Engineer: What is the target?

Analyst: A DUF3088 family protein from Bacteroidota, possibly a single domain of it. The binder is a nanobody.

Engineer: Here are the sequences, each numbered sequentially, without antibody-specific numbering.

Target: MALKATIHKDRLFLLNPNFKDERLGAESQFYFCPFNAMLEGVLHYYPELKDKLDITYVDFPRPRKPIIHFLGEENQGTPVLVLPSGQEHSTQLPVQQYRENRFIHGSEGIAAYLAEKYGIALIHP

Starting nanobody: QVQLVESGGGLVQAGGSLRLSCAASGRIFSNYSFGWFRQAQGKEREFVATISGGGDETYYTNSVKGRFTISRDDATNTVYLQMNSLKPEDTAIYYCAARESDAPFGYERAPNYLYWGQGTQVTVSS

Backbone model:
Amino acid sequence: MALKATIHKDRLFLLNPNFKDERLGAESQFYFCPFNAMLEGVLHYYPELKDKLDITYVDFPRPRKPIIHFLGEENQGTPVLVLPSGQEHSTQLPVQQYRENRFIHGSEGIAAYLAEKYGIALIHP
Amino acid sequence: QVQLVESGGGLVQAGGSLRLSCAASGRIFSNYSFGWFRQAQGKEREFVATISGGGDETYYTNSVKGRFTISRDDATNTVYLQMNSLKPEDTAIYYCAARESDAPFGYERAPNYLYWGQGTQVTVSS
């Protein structure tokens, strides 16, 4: 019986900036995602988080294999954070589940989780 | 925090039309995607329509294609659902919802929507 991988640190998946989006036409313009950029700003304000998180960058196109490994093909959106095994959290956080993995999708939910767990400032309302 | 308030529901005869509105307030990025979901009595909440950030892409559940049109006005932070050729089976509570999106993934999945309105009743009589 193969042992399942255990996640010991929060794993944050972020999208590399300066990507092309073929759905927007043949002439490629480079883009960045504002939601991923917000979390990059959080990491800039609170650099101590970089030692507490496993941060993985993915490119824009499908398949986003590192995310699929944890969350399946339907949950490839970024930013997304996969919680460590057994992590407790408040019921107000938007935690979802795919098989044995719990995750938070979206910059606002992730920032709220980071504030709750690591004590950084809250997103200004 | 984003707040969503639906309006425009009501009672309408089959074959009639209604336009639902969803006013968004609080912190809104133009890149938020919006969706409409509905829940008939005794049934699961189901996806109806979505519109991407910027308004360039729309998707609809098959039962409403050609009859419903989703649109958005970013200047007023309002999302619309124009419902034409209404049928009794369209009777439901209609919910507006918002999600962050970097691509058109999972727009049919209610858990991907962080913000929800309280709903507006649409009743289509035969």

Where is the site?

Analyst: It spans the target's helical R23, P34, F35, S107 and E108, strand residues Q96 and H105, and loops bearing R62, R64 and E74 to T78. The structures, and every verdict on whether binding rises, falls or holds, come from computation rather than measurement.

Engineer: What do Y32T in the binder's CDR1 and Y115D in CDR3 do?

Analyst: They are predicted to impair binding severely, leaving no reliable model of the complex. Both tyrosines hydrogen-bond to target E108, and Y32 lies against F35. Threonine has less reach and aspartate may repel E108, but their effects cannot be separated.

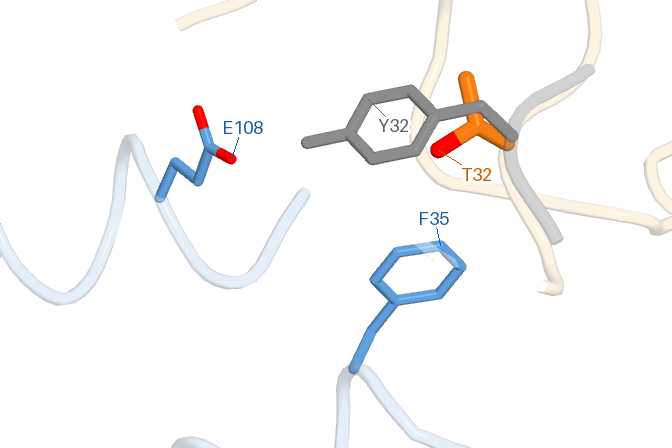
Y32T overlaid on the starting pose near target F35 and E108, with the old side chain gray, the new one orange and target residues blue. Throughout, dashed lines are the polar contacts of just the one model drawn; only those that persist from model to model count as bonds in the text.

Engineer: How about D56F in CDR2 with F105L in CDR3?

Analyst: That variant underperforms in silico. F56 settles against target L24, which aspartate only grazes. L105 retains phenylalanine's contacts with target R62 and Q76 but loses R64, possibly because it lacks a flat ring for arginine to lie against.

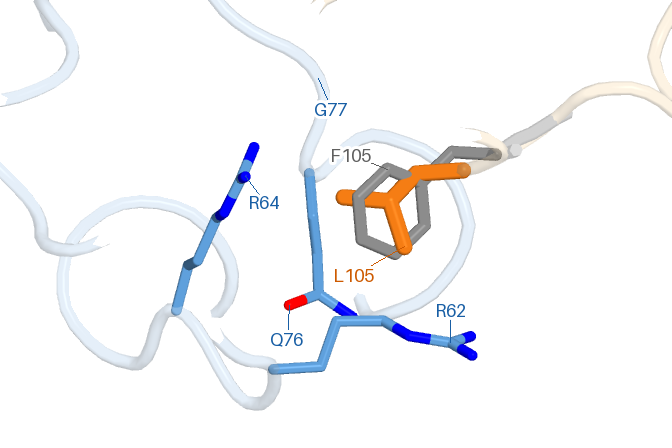
F105L with target R62, R64, Q76 and G77.

Engineer: And N31A, in CDR1?

Analyst: It is computed to be highly unfavorable. N31 rests against target P34 and F35, and with alanine no dependable pose emerges. The starting design may need that contact to position CDR1.

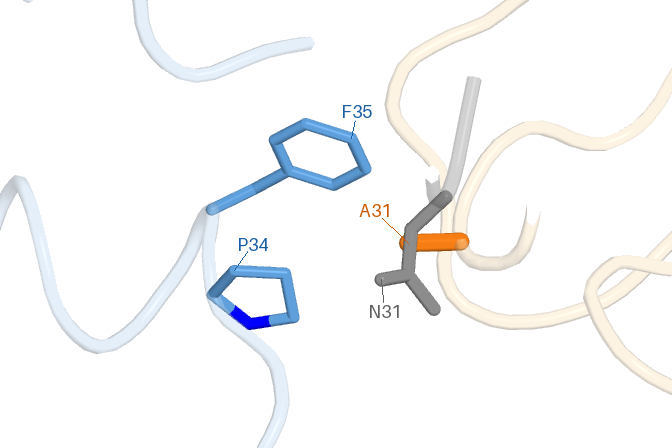
N31A beside target P34 and F35.

Engineer: What about G55A in CDR2, with F105D and L114Q in CDR3?

Analyst: Together they are predicted to improve binding, making this the current lead. A55 adds contact with target R23. D105 trades aromatic packing for a salt bridge to R62 and a hydrogen bond to Q76's backbone, sensible chemistry beside arginines. Q114 leaves target P94 and bonds to H105's backbone. These gains apparently outweigh lost contacts, including binder Y32's bond to E108, though no single change can take the credit.

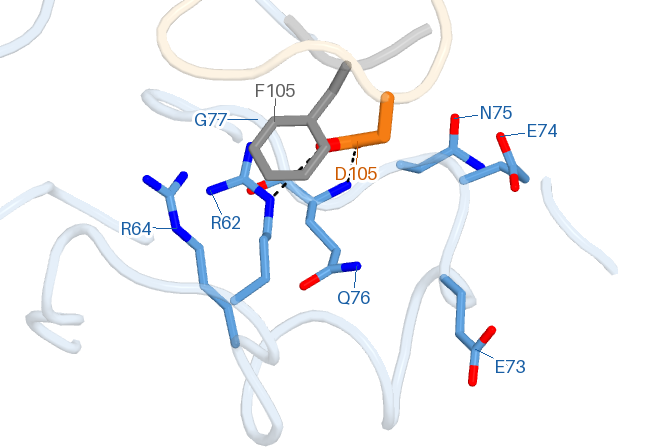
F105D among target R62, R64 and E73 through G77.

Engineer: What happens with E100I, S101V and D105I, all in CDR3?

Analyst: They are predicted to destabilize the complex greatly, and its arrangement becomes uncertain. S101 only brushes target F35, but E100 hydrogen-bonds to S107 and D105 pairs with R62. Isoleucine side chains can do neither, a likely cost.

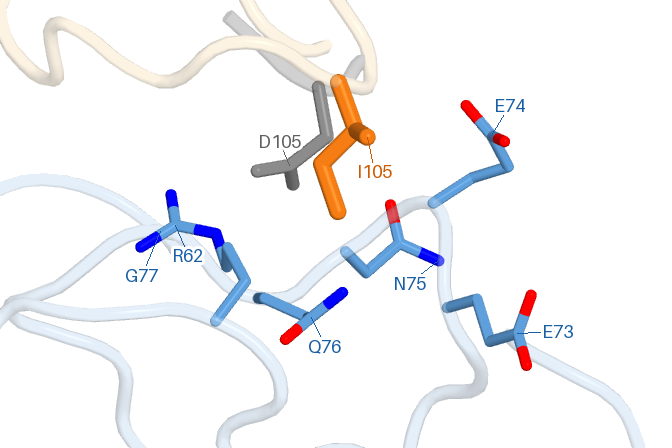
D105I overlaid on the lead's pose, near target R62 and E73 through G77.

Engineer: Take Y32Q in CDR1 with P111W in CDR3.

Analyst: The pair is predicted to be deleterious. Q32 still meets target F35, and W111 extends proline's Q96 contact to N75 and F103. Binder R109 swaps its N75 bond for a salt bridge to E74, while binder N31 loses F35. Weaker packing around F35 may outweigh the additions.

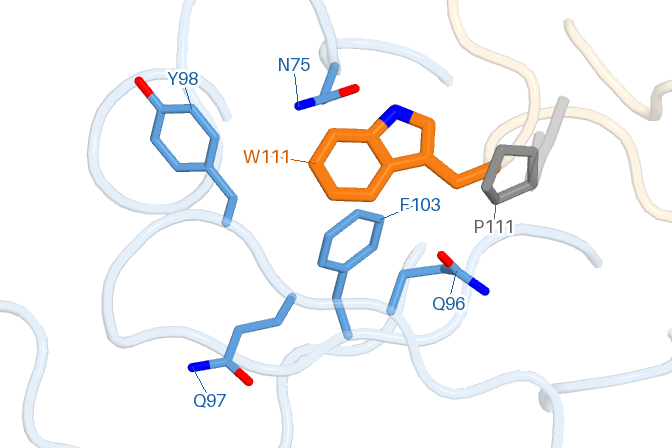
P111W with target N75, Q96, Q97, Y98 and F103.

Engineer: And Y32W with D102L in CDR3?

Analyst: They are predicted to be roughly neutral, so the current lead stays. W32 preserves the F35 contact. Position 102 gives up salt bridges to target R62 and R64 and hydrogen bonds to T78, instead touching C33 and bonding to R23 through its backbone. The new contacts or the larger tryptophan may compensate.

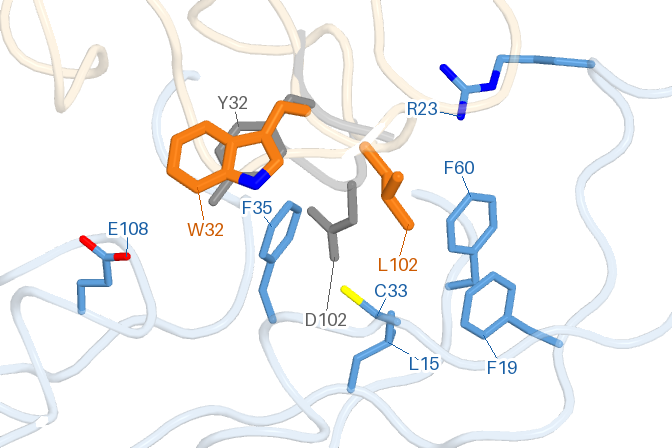
D102L and Y32W amid target L15, F19, R23, C33, F35, F60 and E108.

Engineer: What does N31A do alongside G106N in CDR3?

Analyst: This variant outperforms the current lead in silico and replaces it. A31 keeps target F35, while binder I28 takes over P34. N106 lies against target E74 and forms a backbone-to-backbone hydrogen bond, where glycine hardly makes contact. Since N31A alone is strongly unfavorable in the starting design, its effect seems to depend on G106N or the changes already adopted.

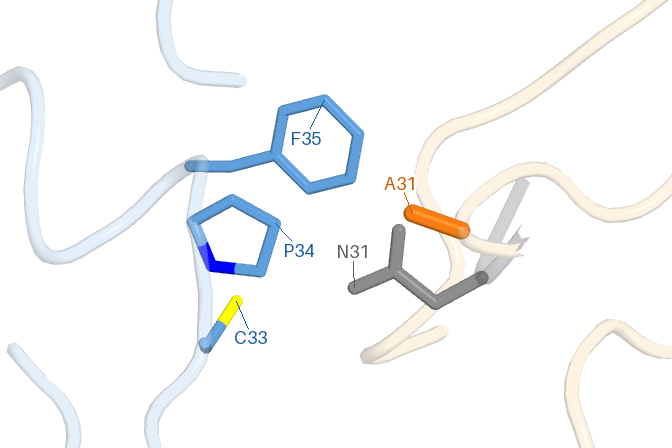
N31A beside target C33, P34 and F35.

Engineer: How do R27K in CDR1 and E100P and D102F in CDR3 fare?

Analyst: They underperform drastically in silico, with no trustworthy placement on the target. In the current lead, R27 pairs with target E108, E100 bonds to S107, and D102 engages R62, R64 and T78. Lysine preserves charge, but proline and phenylalanine remove both carboxylates, and proline may distort the loop.

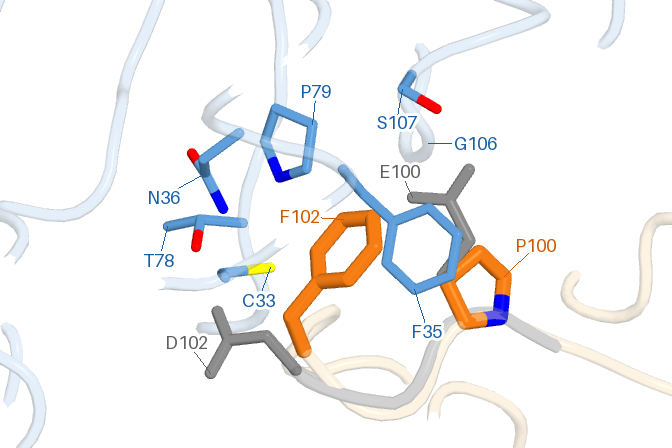
D102F and E100P overlaid on the lead's pose, near target C33, F35, N36, T78, P79, G106 and S107.

Engineer: What about I28L in CDR1?

Analyst: It is predicted to be beneficial and is carried forward. Both side chains rest against target P34, so the contacts do not explain the gain. Leucine branches farther from the backbone and may fit the proline ring better.

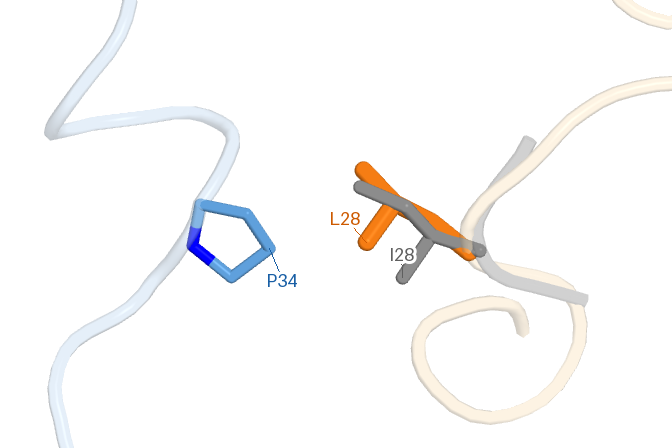
I28L next to target P34.

Engineer: And D102G with D105K in CDR3?

Analyst: Binding is predicted to be greatly impaired. G102 loses the bonds to target R62, R64 and T78, and K105 loses those to R62 and E74. Both now only skim the target. Glycine offers no replacement packing, and lysine brings positive charge toward R62, probably compounding the loss.

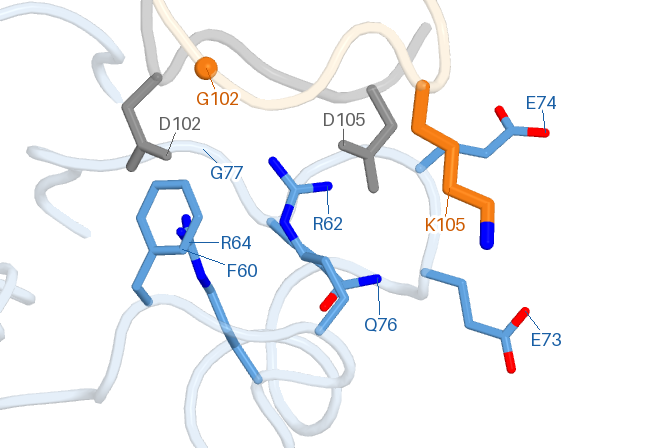
D102G and D105K with target F60, R62, R64, E73, E74, Q76 and G77.

Engineer: What does E100D do in CDR3?

Analyst: It is computed to be strongly unfavorable. Aspartate still touches target F35 and G106 and bonds to S107, but it sits near the like charge of E108, and binder D102 loses its R62 salt bridge. The shorter side chain may pull the loop out of position, suggesting that length matters as well as charge.

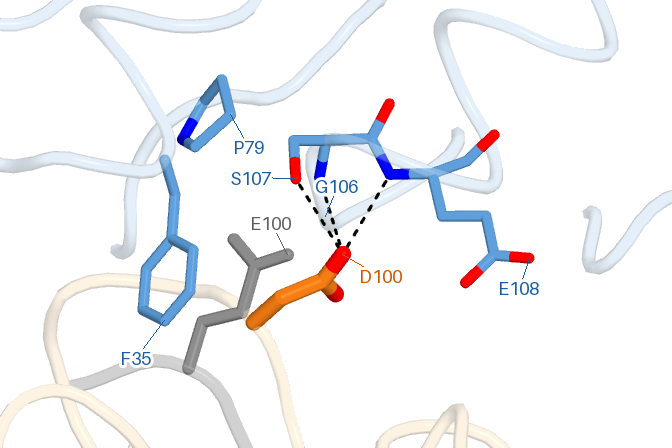
E100D among target F35, P79, G106, S107 and E108.

Engineer: How about P104S and P111E in CDR3?

Analyst: They are predicted to stabilize the complex, and the variant becomes the current lead. The prolines contact target H105 and Q96 respectively, while their replacements scarcely do. However, binder A103 gains backbone hydrogen bonds to T78 and H105. Removing one or both rigid prolines may let the loop settle more closely.

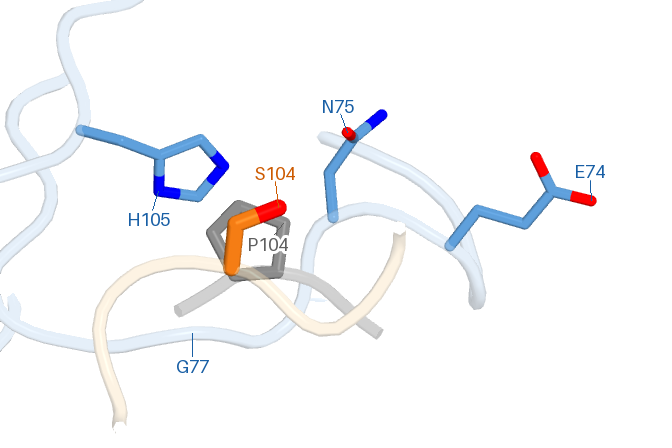
P104S near target E74, N75, G77 and H105.

Engineer: And S52T in CDR2?

Analyst: It is predicted to leave binding essentially unchanged and is not kept. Either residue only grazes target R23, so the extra methyl seems to add little.

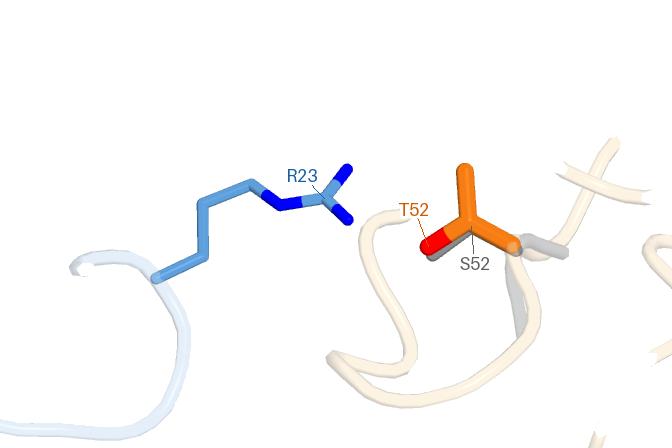
S52T beside target R23.

Engineer: What about E100L, A103I and Y115R in CDR3?

Analyst: The combination is predicted to be highly deleterious, yielding no credible bound structure. Leucine cannot reproduce E100's side-chain bonding to target S107. Isoleucine may crowd A103's backbone bonds to T78 and H105, and arginine replaces a tyrosine bonded to E108. Any of these could contribute.

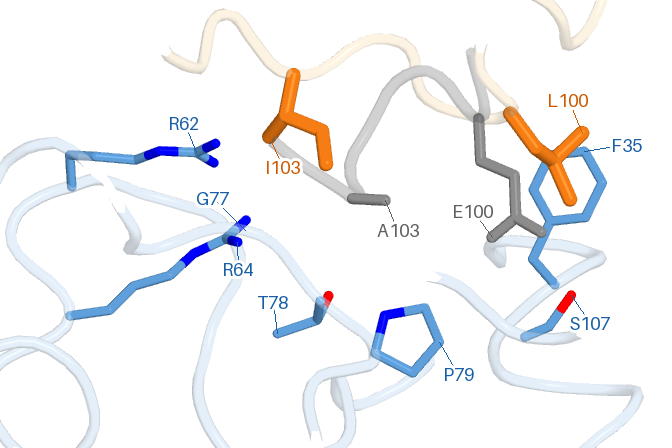
E100L and A103I overlaid on the lead's pose, near target F35, R62, R64, G77, T78, P79 and S107.

Engineer: Which design comes out best overall?

Analyst: The one combining I28L, N31A, G55A, P104S, F105D, G106N, P111E and L114Q. It far outperforms the starting design in silico, with a confidently modelled interface.

Its sequence: QVQLVESGGGLVQAGGSLRLSCAASGRLFSAYSFGWFRQAQGKEREFVATISGGADETYYTNSVKGRFTISRDDATNTVYLQMNSLKPEDTAIYYCAARESDASDNYERAENYQYWGQGTQVTVSS

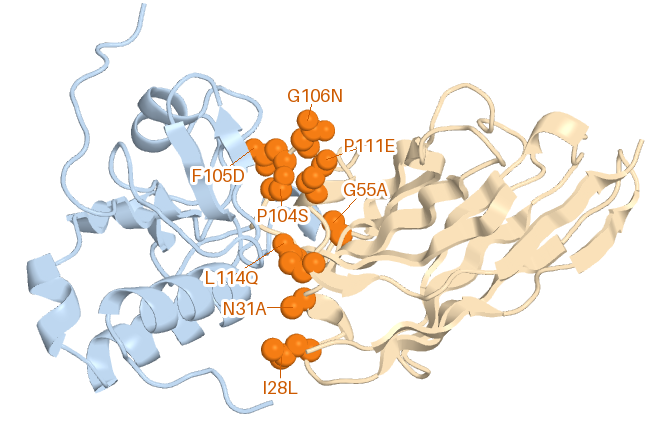
The final complex, with the target pale blue, the binder pale orange and side chains that differ from the start as orange spheres.

Engineer: So what does this target want from a binder?

Analyst: The predictions favor an acidic CDR3. Binder E100 bonds to target S107, D102 pairs with R62 and R64 and bonds to T78, and D105 pairs with R62. Glutamate at 100 looks especially important, as every variant replacing it fares far worse, even with aspartate. D102 looks more negotiable, since leucine is tolerated alongside Y32W.

They also favor a small residue at binder position 103, whose backbone meets target T78 and H105, and polar partners around it: N106 for target E74, R109 and N112 for Q96, and Y115 for E108. In CDR1, L28, A31 and an aromatic at 32 cover target P34 and F35, while CDR2's A55 and acidic E57 meet R23.

The predictions argue against stripping several CDR3 carboxylates together, placing lysine near target R62, or shrinking Y32, though that evidence comes from combined changes. Trimming N31 is also risky unless the rest of the interface supports it.